Student: What surface does this 71-residue minibinder cover on its target, a right-handed beta helix domain-containing protein from Bacillaceae?

The target is: MHSNDLVGNRQGILIILGTPDTLIEDNRITAGEDSKAGIEVRNAPGTKLQGNHITGGTEEFWPIRLSEDRGTDGRGKGIPSGIRIEGNVIRQAANGIRIDAGEDLSMVENVVDGIDGAELRVAEGIKVSRSAN

The starting binder is: SEYRARFEAFIESLPGSVDPELIEILYAVFEEIVEDFGENVDVVIFNVPSSGITYRLYLDEDGNFQLERLN

Tutor: It covers an exposed strand edge and the loops nearby. The binder's first strand pairs with the backbone of target G12, L14 and I16, while its second helix lies across target L14 and I16 and reaches R42, R70 and R75. All structures and outcomes here come from computation, not from experiment. Each trial is compared with the template, meaning the best design so far.

Student: Is predicted binding worse or better with E21K, in the second helix?

Tutor: Neither; it is about unchanged, so the change is not kept. Binder E21 forms a salt bridge with target R75, whereas lysine finds no lasting partner. That bridge seems dispensable, perhaps because binder E24 also pairs with R75.

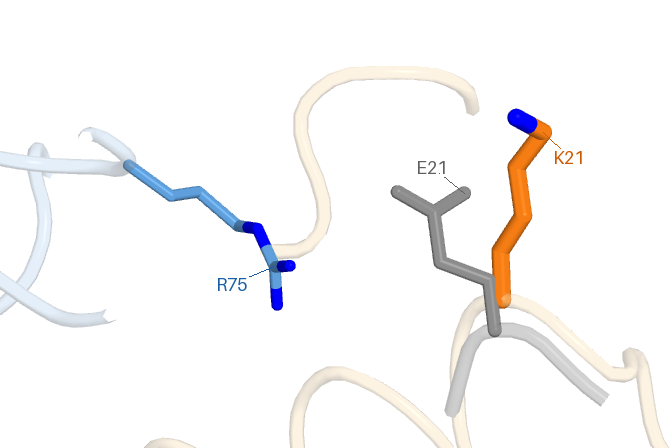
E21K is shown near target R75, with the old side chain gray, the new one orange and target residues blue. Throughout, dashed lines are the polar contacts of just the one model drawn; a bond that most other predictions lack is treated as absent in the text.

Student: Is N47R, in the first strand, harmful or helpful to the modelled complex?

Tutor: Very helpful, and it enters the template. The asparagine touches target T19 and P20; arginine lies along G18 and T19 and keeps the backbone hydrogen bond to T19. Binder F46 and T54 also gain contacts with T19, so the longer side chain may settle this whole region against the target loop.

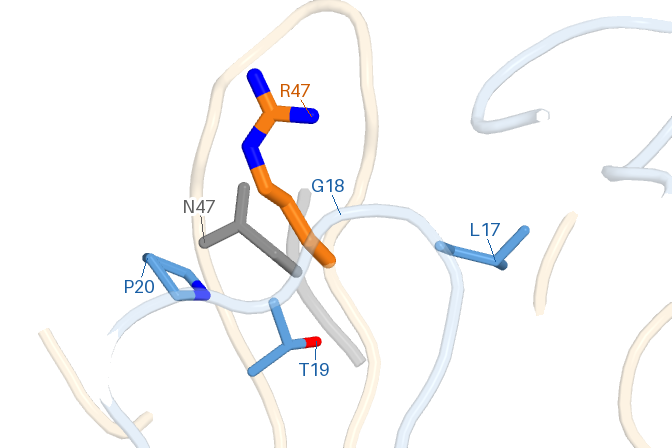
N47R is shown with target L17, G18, T19 and P20.

Student: Do N40E and V43S together hurt or help predicted binding?

Tutor: They hurt badly, and both are dropped. In the loop before the binder's first strand, N40 has a backbone hydrogen bond with target Q11; glutamate loses it and touches K36 instead. On the strand, serine keeps valine's backbone pairing and its contact with target I13, but loses L6. A small polar group probably suits that greasy spot poorly, though either change could be responsible.

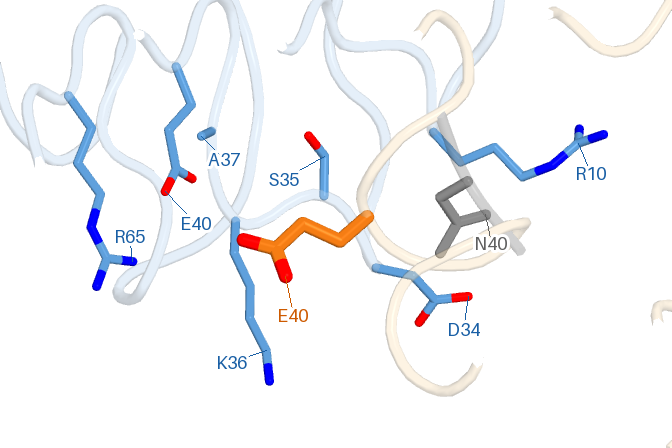
N40E is shown with target R10, K36 and their neighbors.

Student: Does F46W, in the first strand, give better predicted affinity than the template has?

Tutor: No, far poorer. Binder F46 rests against target I16 and makes a backbone hydrogen bond to T19. Tryptophan reaches both I16 and L17, but that bond disappears, as do the contacts of binder I45 and T54 with T19. The larger ring may push the strand out of position.

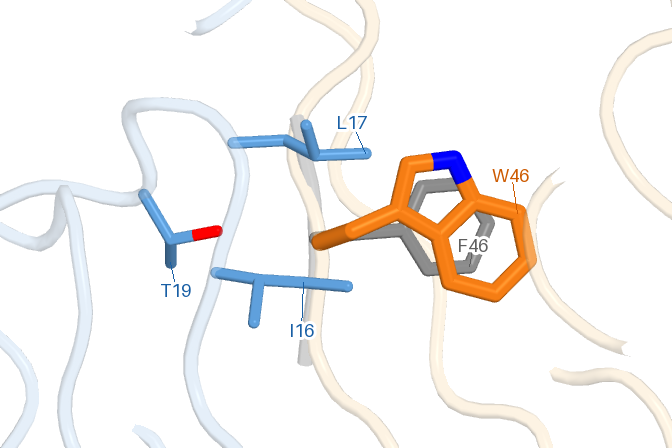
F46W is shown with target I16, L17 and T19.

Student: Is computed binding worse or better with F37W in the helix and V41A in the loop?

Tutor: Neither, and the template stands. Binder F37 touches target L14, K36 and E40, while tryptophan holds no consistent contact. Position 41 only grazes the target as either valine or alanine. Binder I33 now meets target L14, which may compensate, but the contacts do not really explain why so little changes.

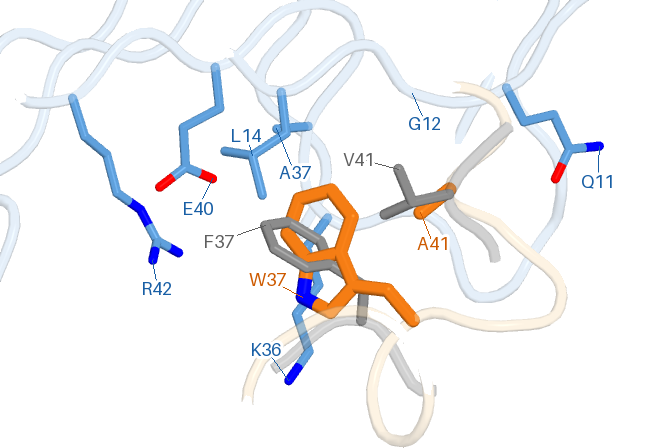
F37W and V41A are shown with target G12, L14, K36 and E40.

Student: Is V43H harmful or helpful in the prediction?

Tutor: Very harmful. Histidine keeps the backbone bonds to target G12 and L14 and still touches I13, but loses valine's contact with L6. Binder F37 also leaves target L14 and E40. As with serine, backbone pairing survives, which suggests that the position also needs a nonpolar side chain that fits.

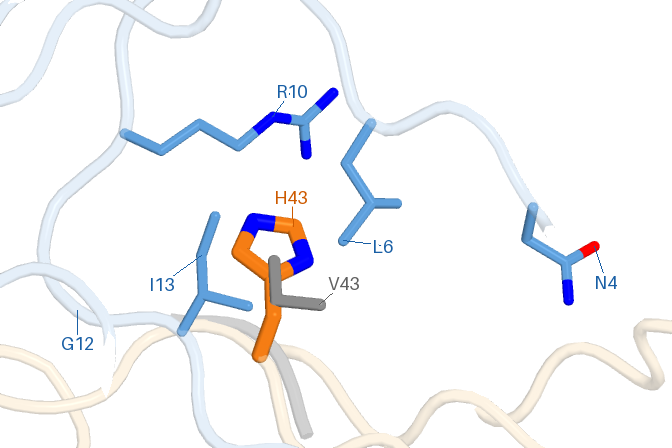
V43H is shown with target L6, R10, G12 and I13.

Student: Does F46D hurt or help the expected binding?

Tutor: It hurts greatly. The variant has no reliably predicted placement on the target, so its contacts cannot be described. Plausibly, replacing the ring beside target I16 with a short, charged group removes hydrophobic contact and makes burial costly.

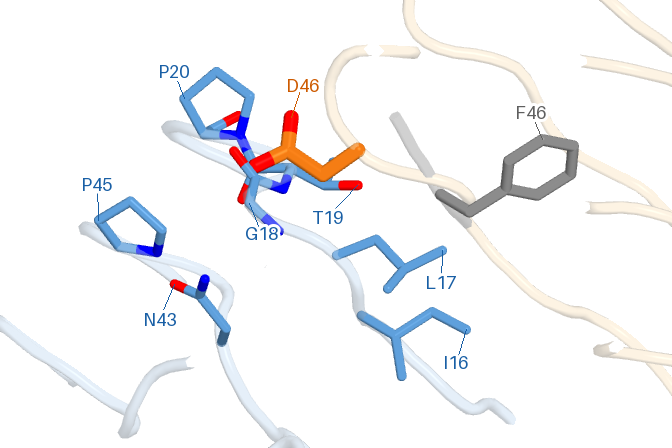
F46D, laid onto the template's pose, is shown near target I16, L17 and T19.

Student: Do E24D and F46N improve on the template's predicted affinity?

Tutor: No, it is far poorer. On the helix, the shorter aspartate loses the salt bridge to target R75 yet stays near the like-charged D73. Binder N46 still touches target I16 but loses the backbone bond to T19. The effects cannot be separated, though larger, charged and polar replacements for F46 have now all accompanied large losses.

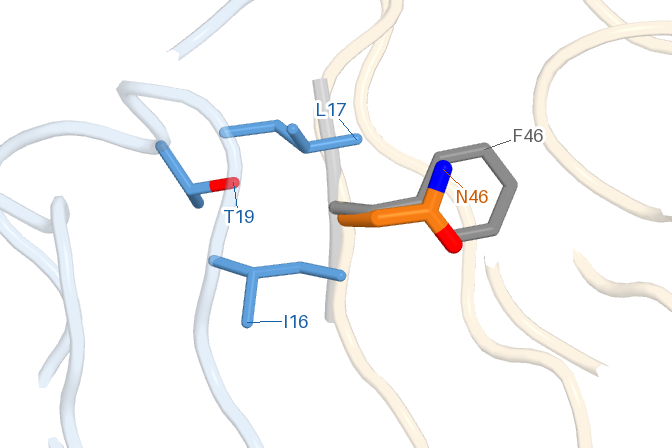
F46N is shown with target I16, L17 and T19.

Student: Is predicted binding worse or better with V41I and V43I?

Tutor: Much better, and both join the template. Binder V41 only brushes the target, whereas I41 sits against G12 and L14. Binder I43 keeps the backbone pairing and target I13, and trades L6 for R10. Each residue gains one carbon while staying nonpolar and beta-branched, which probably fills space without disturbing the strand. Neither can be credited alone.

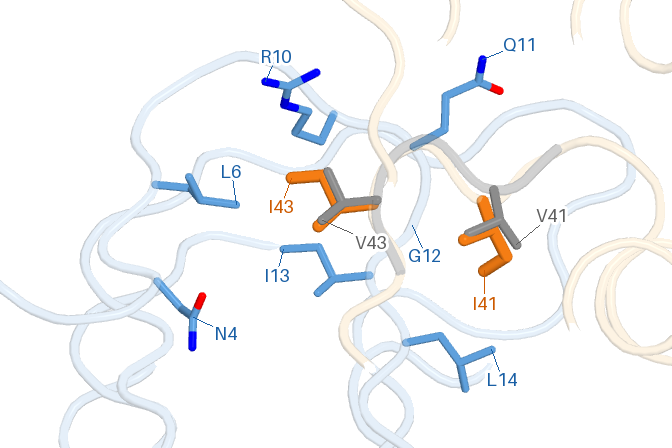
V41I and V43I are shown with target R10, G12, I13 and L14.

Student: Are F37W and R47F harmful or helpful to the modelled complex?

Tutor: Very harmful. Binder F37 touches target L14, A37, E40 and R42; tryptophan gives up L14 and R42 and picks up K36. Phenylalanine at 47 keeps the backbone bond to target T19 but no longer lies against it. F37W was tolerated earlier, which casts suspicion on R47F, but that was with V41A and a different template.

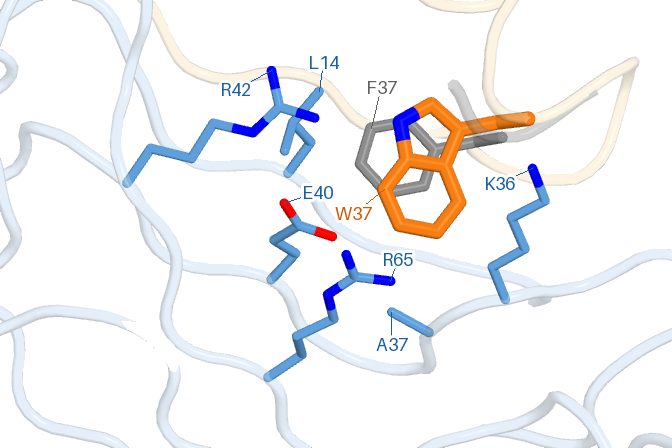
F37W is shown with target L14, K36, A37, E40 and R42.

Student: Does E32A, in the helix, hurt or help predicted binding?

Tutor: It hurts. Binder E32 forms a salt bridge with target R42, which alanine can scarcely reach. Binder F37 also loses R42, and V29 loses target I16. The bridge appears to be worth more than any relief from the nearby negative charge of target D69.

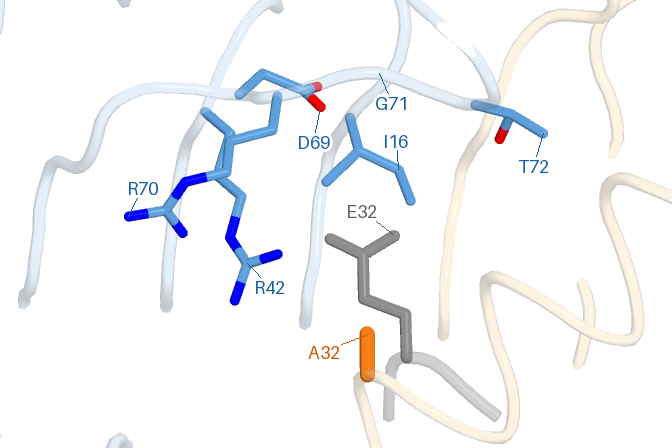
E32A is shown with target I16, R42 and D69.

Student: Do I33L and R47Q give better computed affinity than the template?

Tutor: No, about equal, so neither is kept. Helix position 33 only skims target L14 either way. Glutamine at 47 lies less closely against target T19 than arginine, but retains the G18 contact and the backbone bond to T19. A long, flexible polar side chain may be enough here, even without a charge.

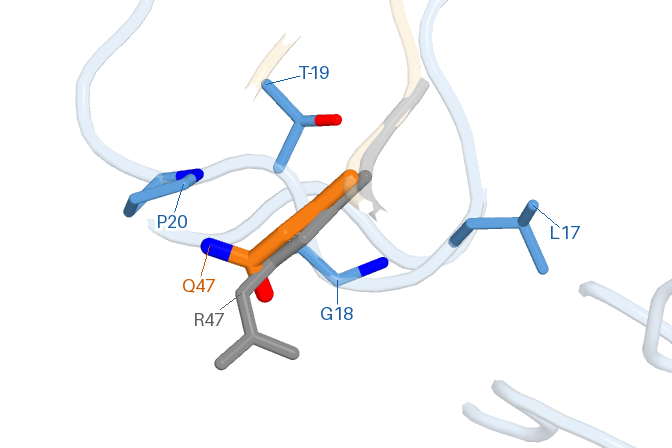
R47Q is shown with target L17, G18, T19 and P20.

Student: Is predicted binding worse or better with I33V and T54R?

Tutor: Better, and both are carried forward. Binder position 33 remains marginal to target L14. In the second strand, T54 touches only target T19, while arginine extends to P20, and binder R47 gains a hydrogen bond to the backbone of target L17. Fuller coverage of that loop is a plausible reason, though no variant separates the two changes.

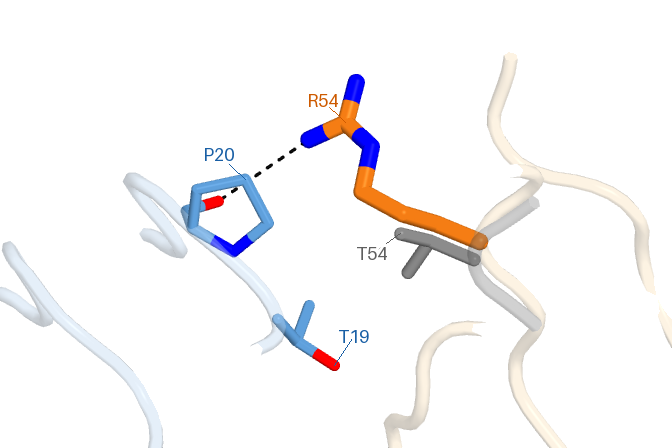
T54R is shown with target T19 and P20.

Student: Are I43N and R47Y harmful or helpful in the prediction?

Tutor: Very harmful. Binder N43 trades target R10 for M1, and its bond to G12 is no longer backbone to backbone. Tyrosine at 47 reaches target P20 but loses arginine's hydrogen bonds to the backbone of L17 and G18. Either could matter: the pair resembles earlier losses with a polar residue at 43 or a ring at 47.

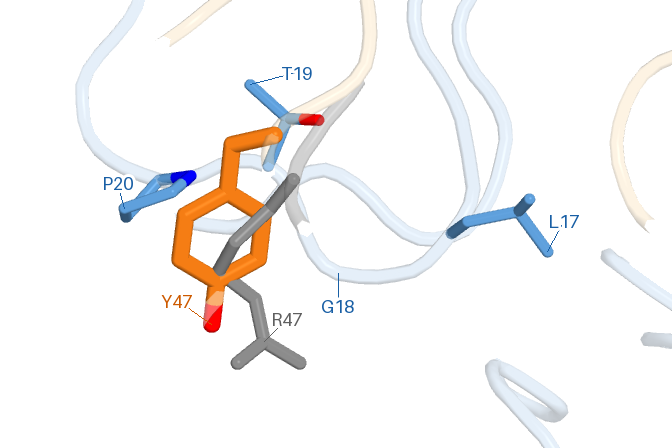
R47Y is shown with target L17, G18, T19 and P20.

Student: Does D36Q, in the helix, hurt or help the expected binding?

Tutor: It hurts. Binder D36 makes a salt bridge with target R42. Glutamine instead forms a hydrogen bond to R65 and a backbone bond with K36, and these apparently do not replace the charge pair. Together with E32A, this suggests that R42 is best met by both acids.

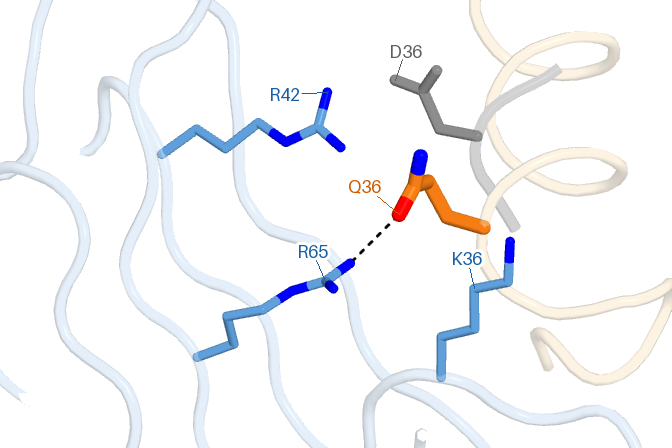
D36Q is shown with target K36, R42 and R65.

Student: Do I45F and L59A give better predicted affinity than the template?

Tutor: No, poorer. In the first strand, binder I45 lies against target I15, T19 and T22. Phenylalanine keeps the backbone pairing and adds M1, I13 and I24, but loses T19, as does binder R54. In the second strand, A59 lacks leucine's backbone bond to target R10. Either change may be the cause, but touching more residues does not assure a better prediction.

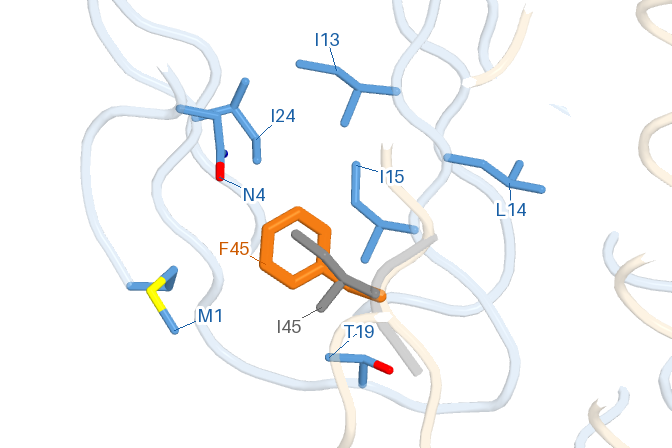
I45F is shown with target M1, I13, I15, T19 and I24.

Student: Is computed binding worse or better with E32D and I45M?

Tutor: Worse. The shorter acid at 32 pairs with target R70, giving up the bridge to R42 and a hydrogen bond to T72. Methionine at 45 reaches target I24 and bonds to T19 through the backbone, but neither it nor binder R54 now rests against T19. Both changes echo earlier losses, and their shares are unknown.

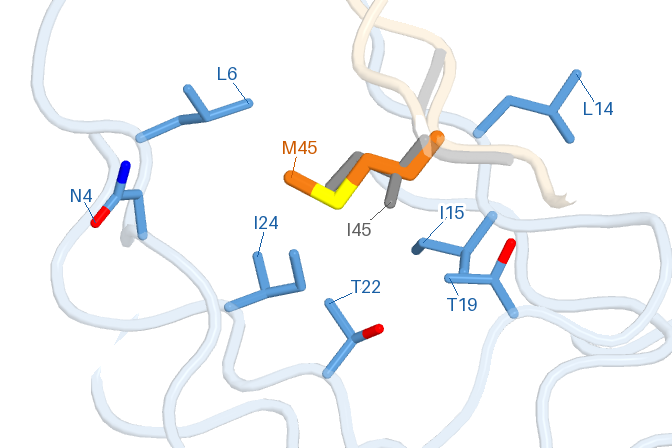
I45M is shown with target I15, T19, T22 and I24.

Student: Which design is best overall?

Tutor: The one carrying I33V, V41I, V43I, N47R and T54R. It is predicted to bind far better than the start, with a confidently modelled interface.

Its sequence is: SEYRARFEAFIESLPGSVDPELIEILYAVFEEVVEDFGENIDIVIFRVPSSGIRYRLYLDEDGNFQLERLN

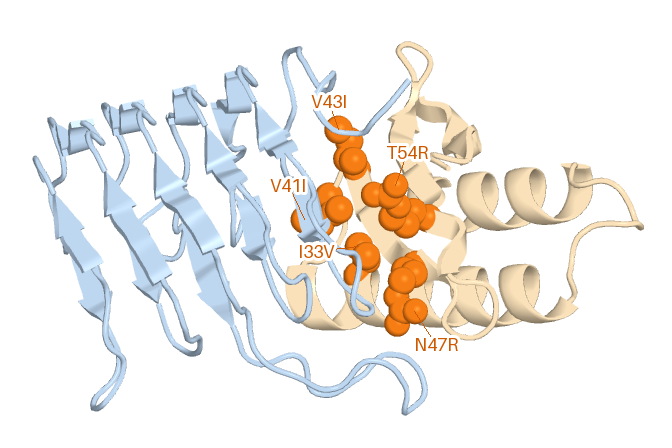
The final complex has the target in pale blue, the binder in pale orange and the side chains that differ from the start as orange spheres.

Student: What does this target want from a binder?

Tutor: The predictions favor a strand paired with target G12, L14 and I16 and dressed in well-fitting nonpolar side chains: isoleucine at binder 43 and 45, phenylalanine at 46, and isoleucine just before the strand at 41. They favor long polar side chains over the target loop from L17 to P20, especially arginine at binder 47 and probably at 54. On the helix, they favor E32 and D36 facing target R42, with F37 alongside, while positions 21 and 33 look tolerant.

They argue against replacing F46, putting polar residues at 43 or removing either acid that faces target R42. Rings at 47 and phenylalanine or methionine at 45 also look unfavorable, although these appear only in paired changes.